# A nanobody against an HK97 gp10 family phage protein

The target is a phage protein of the HK97 gp10 family, from Carnobacteriaceae.

Target sequence: MVKFQLNAQESERIEQAMARIPEESERMVNDVLKSKGVKKAIESIVGFMPISDRKKAHAKLSNPLKQNMINLGFEITPKPRFGYLVFPNDGIGRSNPVKQQFFENGLEKVTDSILDDVVLALEEASNKALGN

Starting nanobody, numbered sequentially along the chain: QVQLVESGGGLVQAGGSLRLSCTASGRTSSINSMAWFRQAPGKEREFLATVLWKNGLTYYMDSVKGRFTISRDKGKNTVYLQMDSLKPEDTAVYYCTARELTPDITDYWGQGTQVTVSS

Modelled complex:
């Protein structure tokens, strides 16, 4: 089973920002990842999907990915009917001579942006605490 | 060490505008975010707005959203607070802050600048 993950705990900035508000920080990170982060990741991955193959173009327009939220992170996988997307992504089979890596490249492109959204939310919460 | 100096405070009539500046000096390369606070006499310190240094993302408290704008100029190591539609209730000392998150969390505070809004 192929899955592509973001884990916010691997970011030193996020770890330090969470330490400022330990009571709420885990919930806040999870809320940002669910409301903003995973959406950015899915949109970026779909944006990297090729359109040169009729089957791939159809998948791209058909909401082909699902998310699984985990604590302080998420996973993205193809929906069952789009499980064949692993072949062009990994360069498997005669029709796919080159790894497209749209899952990896799509997630990598937006990872810093997603983590920045999380940091901003943690900063606003900790600053509210300093002001009150 | 980071030093913060606010400027741009003063007396302004209600409905007027004022732009505060805060310049960071010293070892500024690790600044993660900068923010503005204020404190009126006899009241608790109030958070107003913050900006992430790297990408300019901003957050505003509801009390100032729409009237105040935070921005930064990375080349000058300066954060600004543009304050429009000022009200007597905005009278306070305004403080600039900077936060480093790595390697250790450190908050730096300016000395504050007085803003007085007259009726």
């Amino acid at each position: 089973m192929v899955k592509f993950q973001l884990n916010a705990q691997e970011s030193e900035r996020i770890e330090q920002a969470m330490a400022r508000i330990p009571e709420e920080s885990e919930r806040m990170v999870n809320d940002v990842l669910k409301s903003k982060g995973v959406k950015k990741a899915i949109e970026s991955i779909v944006g990297f999907m090729p359109i040169s193959d009729r089957k791939k173009a159809h998948a791209k327009l058909s909401n082909p990915l699902k998310q699984n939220m985990i604590n302080l992170g998420f996973e993205i996988t193809p929906k069952p009917r789009f499980g064949y997307l692993v072949f062009p992504n990994d360069g498997i089979g005669r029709s796919n001579p080159v790894k497209q890596q749209f899952f990896e490249n799509g997630l990598e492109k937006v990872t810093d942006s997603i983590l920045d959204d999380v940091v901003l939310a943690l900063e606003e919460a900790s600053n509210k605490a300093l002001g009150n | 060490q980071v030093q913060l100096v606010e400027s741009g405070g003063g007396l302004v009539q209600a409905g007027g505008s004022l732009r505060l500046s805060c310049t960071a000096s010293g070892r500024t390369s690790s600044i993660n975010s900068m923010a503005w606070f204020r404190q009126a006499p006899g009241k608790e310190r109030e958070f107003l707005a913050t900006v992430l240094w790297k990408n300019g993302l901003t957050y505003y408290m509801d009390s100032v959203k729409g009237r105040f704008t935070i921005s930064r100029d990375k080349g000058k190591n300066t954060v600004y607070l543009q304050m429009d539609s000022l009200k007597p209730e905005d009278t306070a000392v305004y403080y600039c802050t900077a936060r480093e998150l790595t390697p250790d969390i450190t908050d730096y505070w300016g000395q504050g600048t007085q803003v007085t809004v007259s009726s």

All structures and binding changes here are computed predictions, not measurements.

## Ile105 to Leu

Changing the binder's Ile105 to Leu strengthens predicted binding. In CDR3, isoleucine packs against target Gln16 and Arg20; leucine keeps both, reaches Ala19 and adds a backbone hydrogen bond to Arg20. Nearby, binder Leu101 trades target Ala17 for Gln16, and Thr102 leaves target Glu12. Branching farther from the backbone probably lets leucine settle better against this helix. The mutant becomes the incumbent.

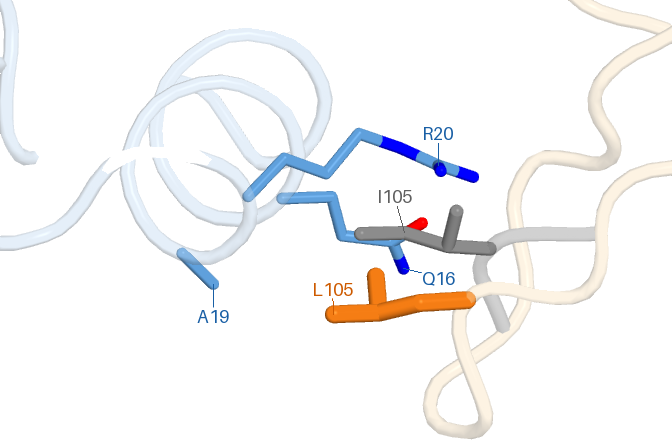
Ile105 to Leu beside target Gln16, Ala19 and Arg20, with the old side chain gray, the new one orange and target residues blue. In every panel, a dashed line is a polar contact in that particular model; the text follows the consensus of the predictions, so the two can differ.

## Ser33 to Arg

With Ser33 changed to Arg, the design ranks far worse. The CDR1 serine hydrogen-bonds to target Glu123, whereas the mutant has no reliable docking position. Arginine complements glutamate in charge, but is probably too long for this spot.

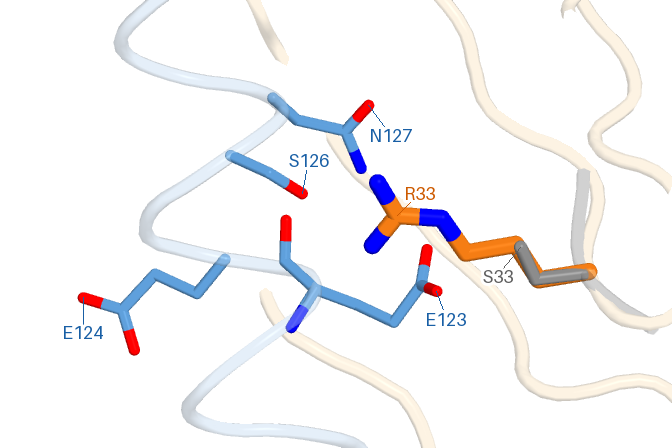
Ser33 to Arg, overlaid on the incumbent's pose near target Glu123 and Asn127.

## Leu57 to Ile, Leu101 to Phe

Together these mutations make the modelled interaction much weaker. Position 57, in CDR2, still rests on target Asp116, and position 101, in CDR3, still lies against target Glu12, Arg13 and Gln16. Binder Tyr59 loses its packing on target Lys128, but that hardly explains so large a drop.

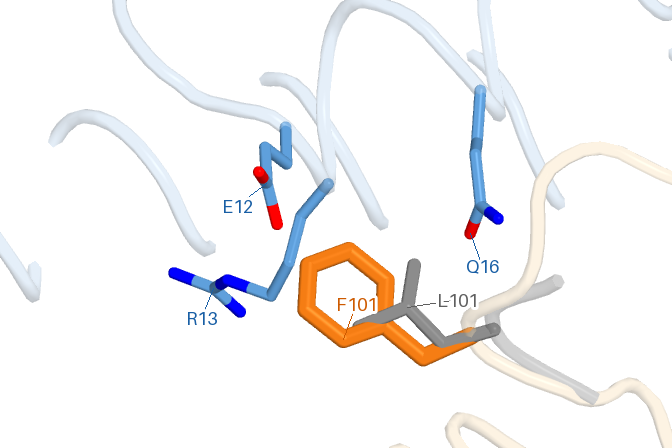
Leu101 to Phe beside target Glu12, Arg13 and Gln16.

## Thr50 to Asn

Thr50 to Asn is predicted to weaken binding sharply. The CDR2 threonine only grazes target Leu120 and Asn127. The mutant docks differently, with asparagine hydrogen-bonding to the backbone of target Gly47 and packing on Phe48. These contacts belong to another pose, so they do not reveal why the original is lost.

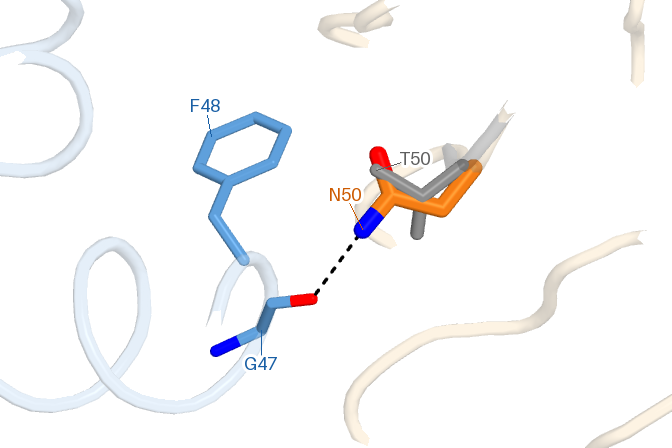
Thr50 to Asn near target Gly47 and Phe48, with the old binder overlaid on the new pose.

## Ser33 to Leu, Tyr59 to Asp, Leu105 to Phe

This triple mutant ranks far below the incumbent and cannot be placed with confidence. Leucine cannot make serine's hydrogen bond to target Glu123, and phenylalanine adds bulk by target Ala19. In CDR2, aspartate would bring negative charge toward target Glu124, tyrosine's hydrogen-bond partner. Any of these could contribute.

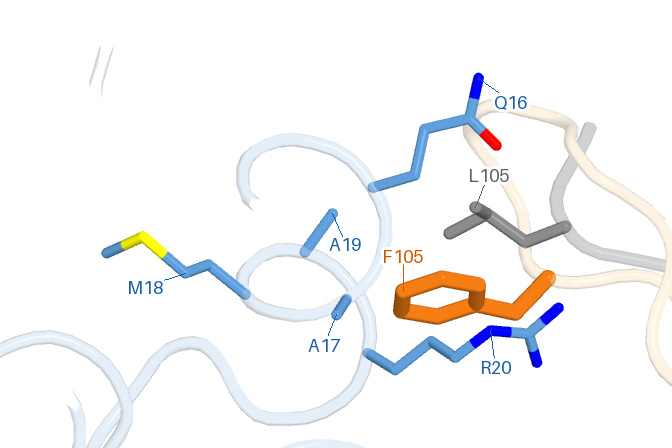
Leu105 to Phe, overlaid on the incumbent's pose along target Gln16 to Arg20.

## Arg99 to Glu, Pro103 to Lys

Predicted binding is far weaker with these CDR3 mutations, and no dependable pose emerges. Arg99 forms a salt bridge with target Glu123 and a hydrogen bond to Ser126, while Pro103 just brushes target Gln16. Reversing the charge opposite Glu123 is the likelier cause, though replacing proline could also reshape the loop.

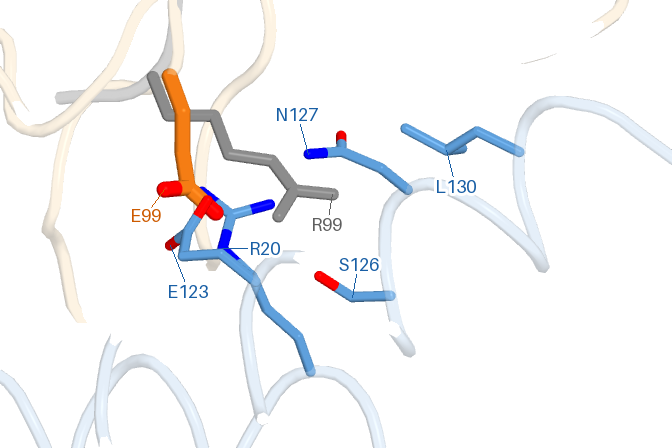
Arg99 to Glu, overlaid on the incumbent's pose among target Arg20, Glu123 and Ser126.

## Ser33 to Asp

Ser33 to Asp also ranks far worse, leaving the docking uncertain. Aspartate swaps a hydrogen-bond donor for a negative charge facing target Glu123. Since both charges fare badly here, the site probably favors a small, neutral donor.

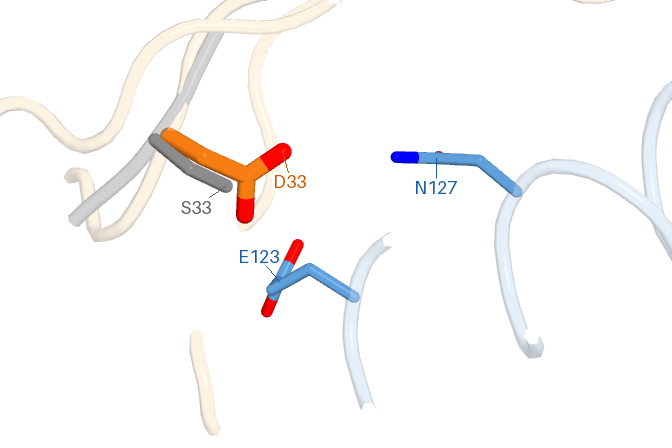
Ser33 to Asp, overlaid on the incumbent's pose beside target Glu123 and Asn127.

## Leu57 to Phe, Leu105 to Ile, Asp107 to Tyr

The modelled interaction becomes much weaker with this combination, which yields no trustworthy pose. Tyrosine cannot form the salt bridge that CDR3's Asp107 makes with target Arg20, isoleucine undoes the earlier gain, and phenylalanine puts a ring by target Asp116. Their effects cannot be separated.

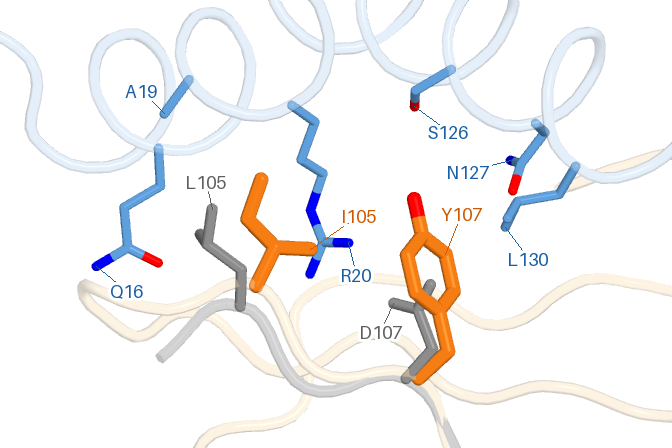
Leu105 to Ile and Asp107 to Tyr, overlaid on the incumbent's pose near target Ala19, Arg20 and Leu130.

## Tyr59 to Pro

Tyr59 to Pro leaves predicted binding about the same. Proline still packs on target Leu120 and Glu124, but gives up the Glu124 hydrogen bond and the Lys128 contact. Binder Phe47 and Thr50 now touch Glu124, perhaps compensating, while Leu52 leaves target Val119. Tyrosine seems dispensable, but the incumbent stays.

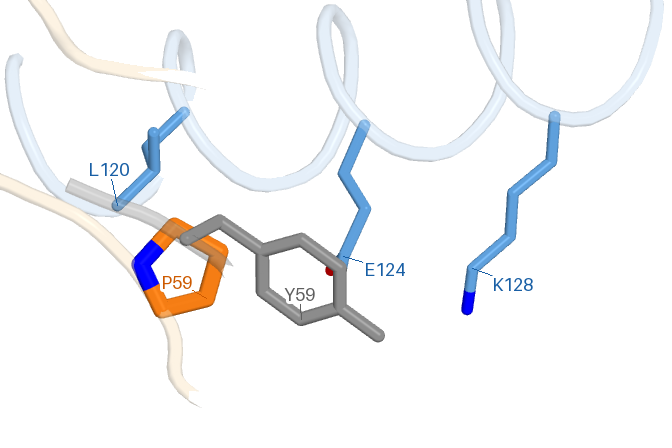
Tyr59 to Pro beside target Leu120, Glu124 and Lys128.

## Leu57 to Asn, Thr102 to Asp, Leu105 to Ile

These mutations are predicted to weaken binding greatly. Asn57 only skims target Asp116 and Leu120, and Ile105 retains just a glancing contact with target Arg20. Position 102 moves its backbone hydrogen bond from target Gln16 to Arg20, which binder Glu100 and Pro103 also engage. CDR3 appears to shift, and its new contacts apparently do not repay the lost packing.

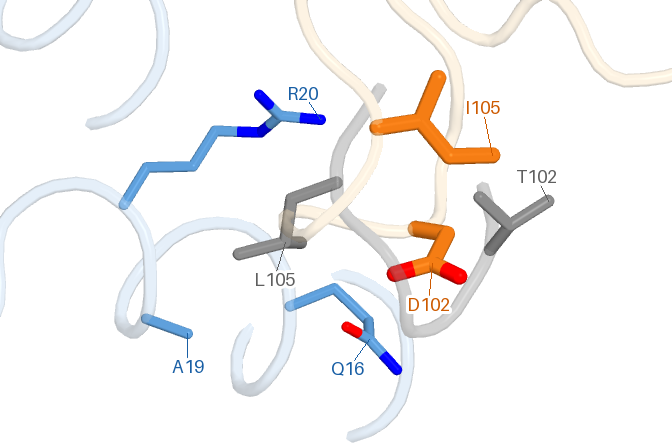
Leu105 to Ile and Thr102 to Asp beside target Gln16, Ala19 and Arg20.

## Asn55 to Lys, Tyr59 to Arg

Predicted binding is stronger with this CDR2 pair. Asn55 hydrogen-bonds to target Asp116; lysine forms salt bridges with both Asp112 and Asp116. Arg59 keeps the packing on target Leu120 and turns the Glu124 hydrogen bond into a salt bridge, although it approaches the like-charged target Lys36. Binder Phe47 gains contact with Glu124, and binder Lys54 no longer sits close to target Arg13.

Positive charge plausibly suits this acidic helix, though neither mutation is tested alone. Both pass into the new incumbent.

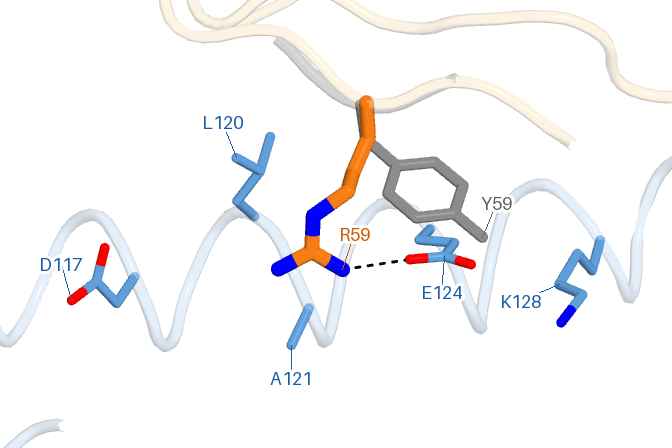
Tyr59 to Arg beside target Leu120, Glu124 and Lys128.

## Arg99 to His

Arg99 to His ranks worse. Histidine hydrogen-bonds to target Arg20, Glu123 and Asn127, but loses the Glu123 salt bridge and the Ser126 hydrogen bond. Binder Leu101 also lets go of target Glu12, and Thr102 of target Gln16. Arginine's reach and charge seem to outweigh the cost of lying near Arg20.

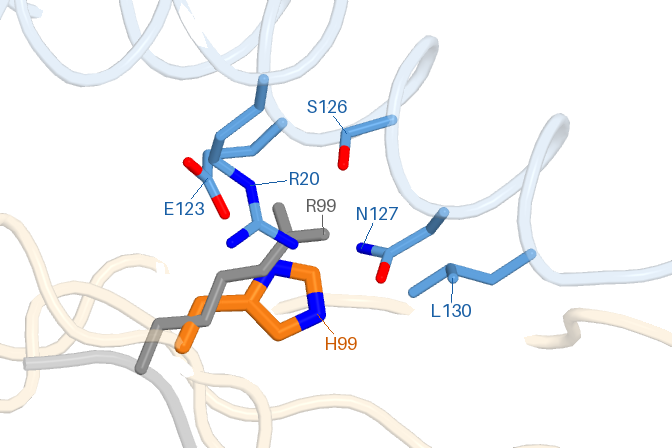
Arg99 to His among target Arg20, Glu123, Ser126 and Asn127.

## Ser33 to Arg, Leu101 to Asp, Asp107 to Asn

Here the modelled interaction is far weaker, with no convincing pose. Arg33 is already damaging alone, so little can be learned about the others. In principle, Asp101 sacrifices hydrophobic packing and brings like charge toward target Glu12, while Asn107 lacks the charge to pair with target Arg20.

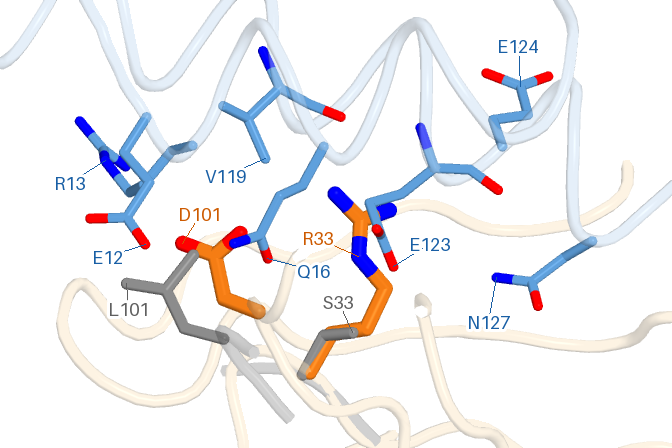
Ser33 to Arg and Leu101 to Asp, overlaid on the incumbent's pose near target Glu12, Gln16 and Glu123.

## Leu52 to Phe

Leu52 to Phe is predicted to weaken binding severely. The CDR2 leucine packs on target Val119 and Leu120; phenylalanine keeps only Val119, while binder Glu44 picks up the target's terminal Asn132. The rigid ring probably fits this hydrophobic patch poorly and may tilt the binder.

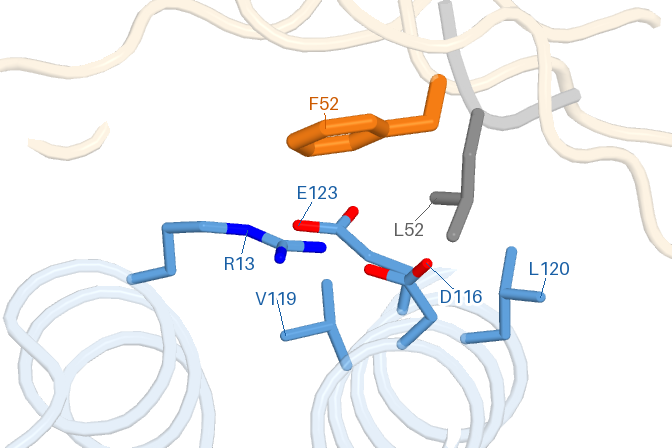
Leu52 to Phe beside target Asp116, Val119 and Leu120.

## Leu57 to Val, Arg59 to Gly, Glu100 to Arg

This mutant ranks better and becomes the incumbent. Val57 preserves the packing on target Asp116. Gly59 scarcely meets target Leu120 and Glu124, losing the salt bridge but also the like charge near target Lys36. In CDR3, Glu100 brushes target Gln16, and arginine merely adds a light touch on Arg20.

The contacts do not readily explain the gain, and no single mutation can be credited. They do show that a salt bridge from position 59 is not required.

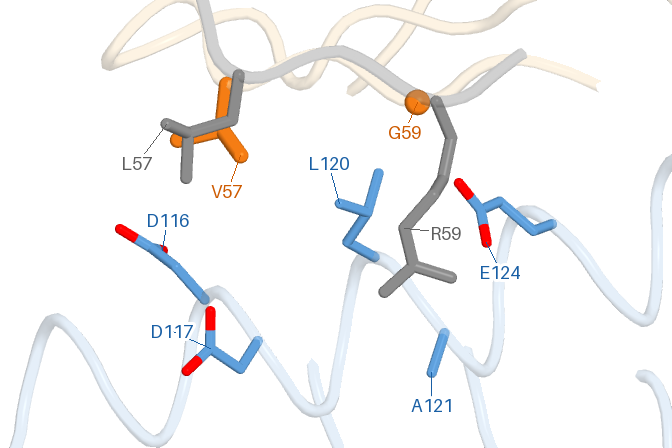
Arg59 to Gly and Leu57 to Val near target Asp116, Leu120 and Glu124.

## Thr50 to Ile, Leu101 to Phe

With this pair, predicted binding falls steeply and the pose is unresolved. Isoleucine adds bulk where Thr50 lightly touches target Leu120, Glu124 and Asn127, and phenylalanine does so against target Glu12, Arg13 and Gln16. Both positions figure in earlier large losses, so either could be responsible.

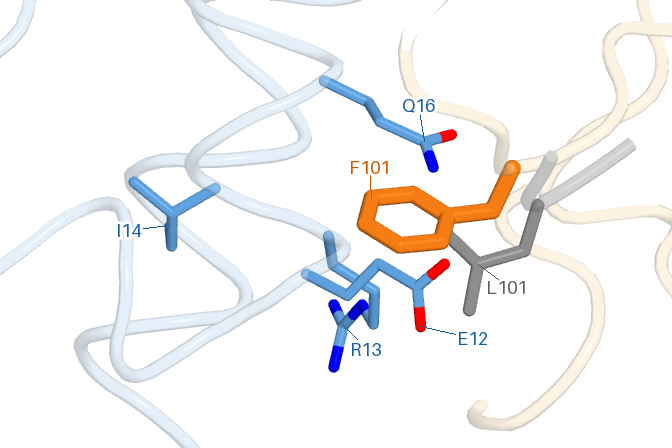
Leu101 to Phe, overlaid on the incumbent's pose by target Glu12, Arg13 and Gln16.

## Asn32 to Arg, Leu101 to His, Leu105 to Ile

The design ranks far worse with these mutations, and its placement is unreliable. Asn32, in CDR1, sits at the fringe of target Arg13 and Glu123, so arginine could meet either charge. Replacing both CDR3 leucines may also loosen the packing around target Gln16, but the cause remains open.

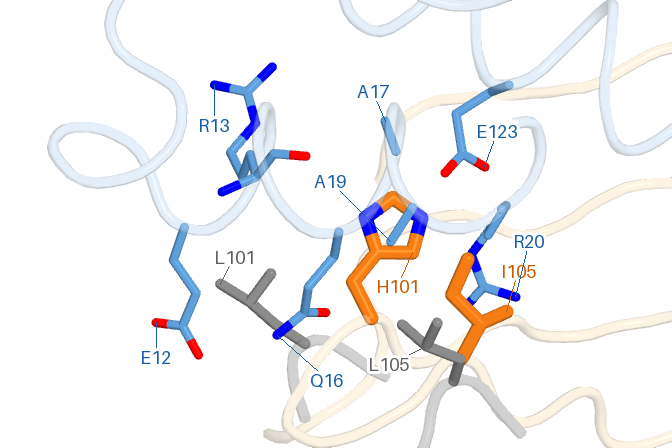
Leu105 to Ile and Leu101 to His, overlaid on the incumbent's pose near target Arg13, Gln16 and Arg20.

## Pro103 to Tyr, Leu105 to Asn

The modelled interaction gets weaker with these CDR3 mutations. Pro103 grazes target Gln16, whereas tyrosine finds no stable partner. Asn105 keeps the packing and backbone hydrogen bond at target Arg20 but loses Gln16 and Ala19. That lost packing may explain the decline, despite a new backbone hydrogen bond from binder Arg100 to Gln16.

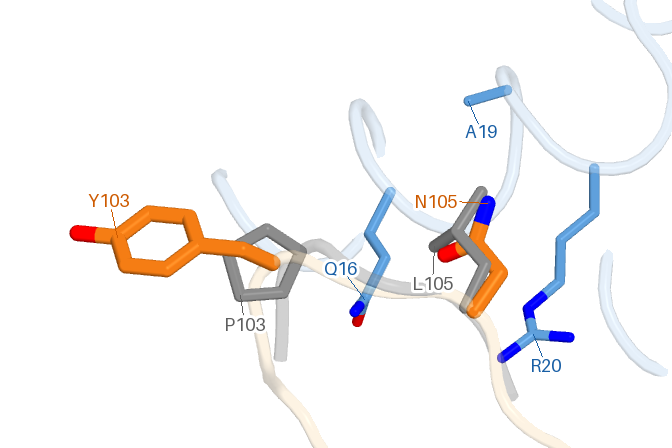
Leu105 to Asn and Pro103 to Tyr beside target Gln16, Ala19 and Arg20.

## The final design and what the target wants

The best design carries Asn55 to Lys, Leu57 to Val, Tyr59 to Gly, Glu100 to Arg and Ile105 to Leu. It ranks far better than the start, and its predicted interface is confident.

Final sequence: QVQLVESGGGLVQAGGSLRLSCTASGRTSSINSMAWFRQAPGKEREFLATVLWKKGVTGYMDSVKGRFTISRDKGKNTVYLQMDSLKPEDTAVYYCTARRLTPDLTDYWGQGTQVTVSS

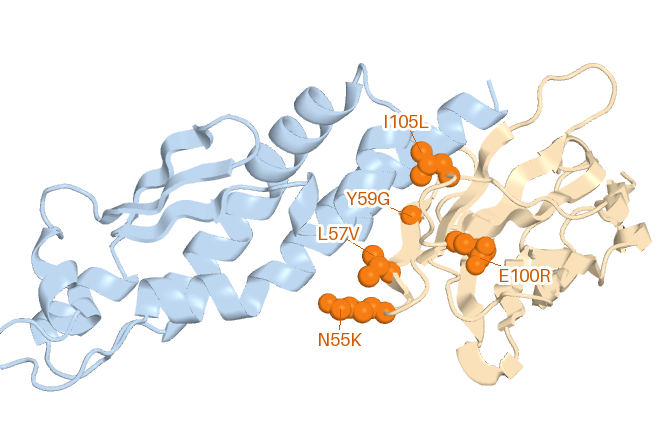
The final complex, with the target pale blue, the binder pale orange and side chains that differ from the start as orange spheres.

Around target Glu123, the predictions favor a small neutral donor, serine, at binder position 33 and a long cation, arginine, at 99. They favor leucine at 52 against target Val119 and Leu120, and at 105 against target Gln16, Ala19 and Arg20. Single mutations support each of these preferences.

Evidence from combined mutations favors Lys55 facing target Asp112 and Asp116, a modest aliphatic residue at 57, Leu101 along target Glu12 to Gln16, and Asp107 paired with target Arg20. Position 59 is permissive, accommodating tyrosine, proline, arginine or glycine. The binder's framework residues Phe37, Arg45, Phe47 and Met61 cover target Glu124 to Gly131, but their importance is untested.

The predictions argue against charge at 33, an aromatic ring at 52, replacing Arg99, and enlarging Thr50 despite its faint contacts. Overall, they favor compact aliphatic side chains against the target's helices, with long positive ones where there is room to reach its acidic residues.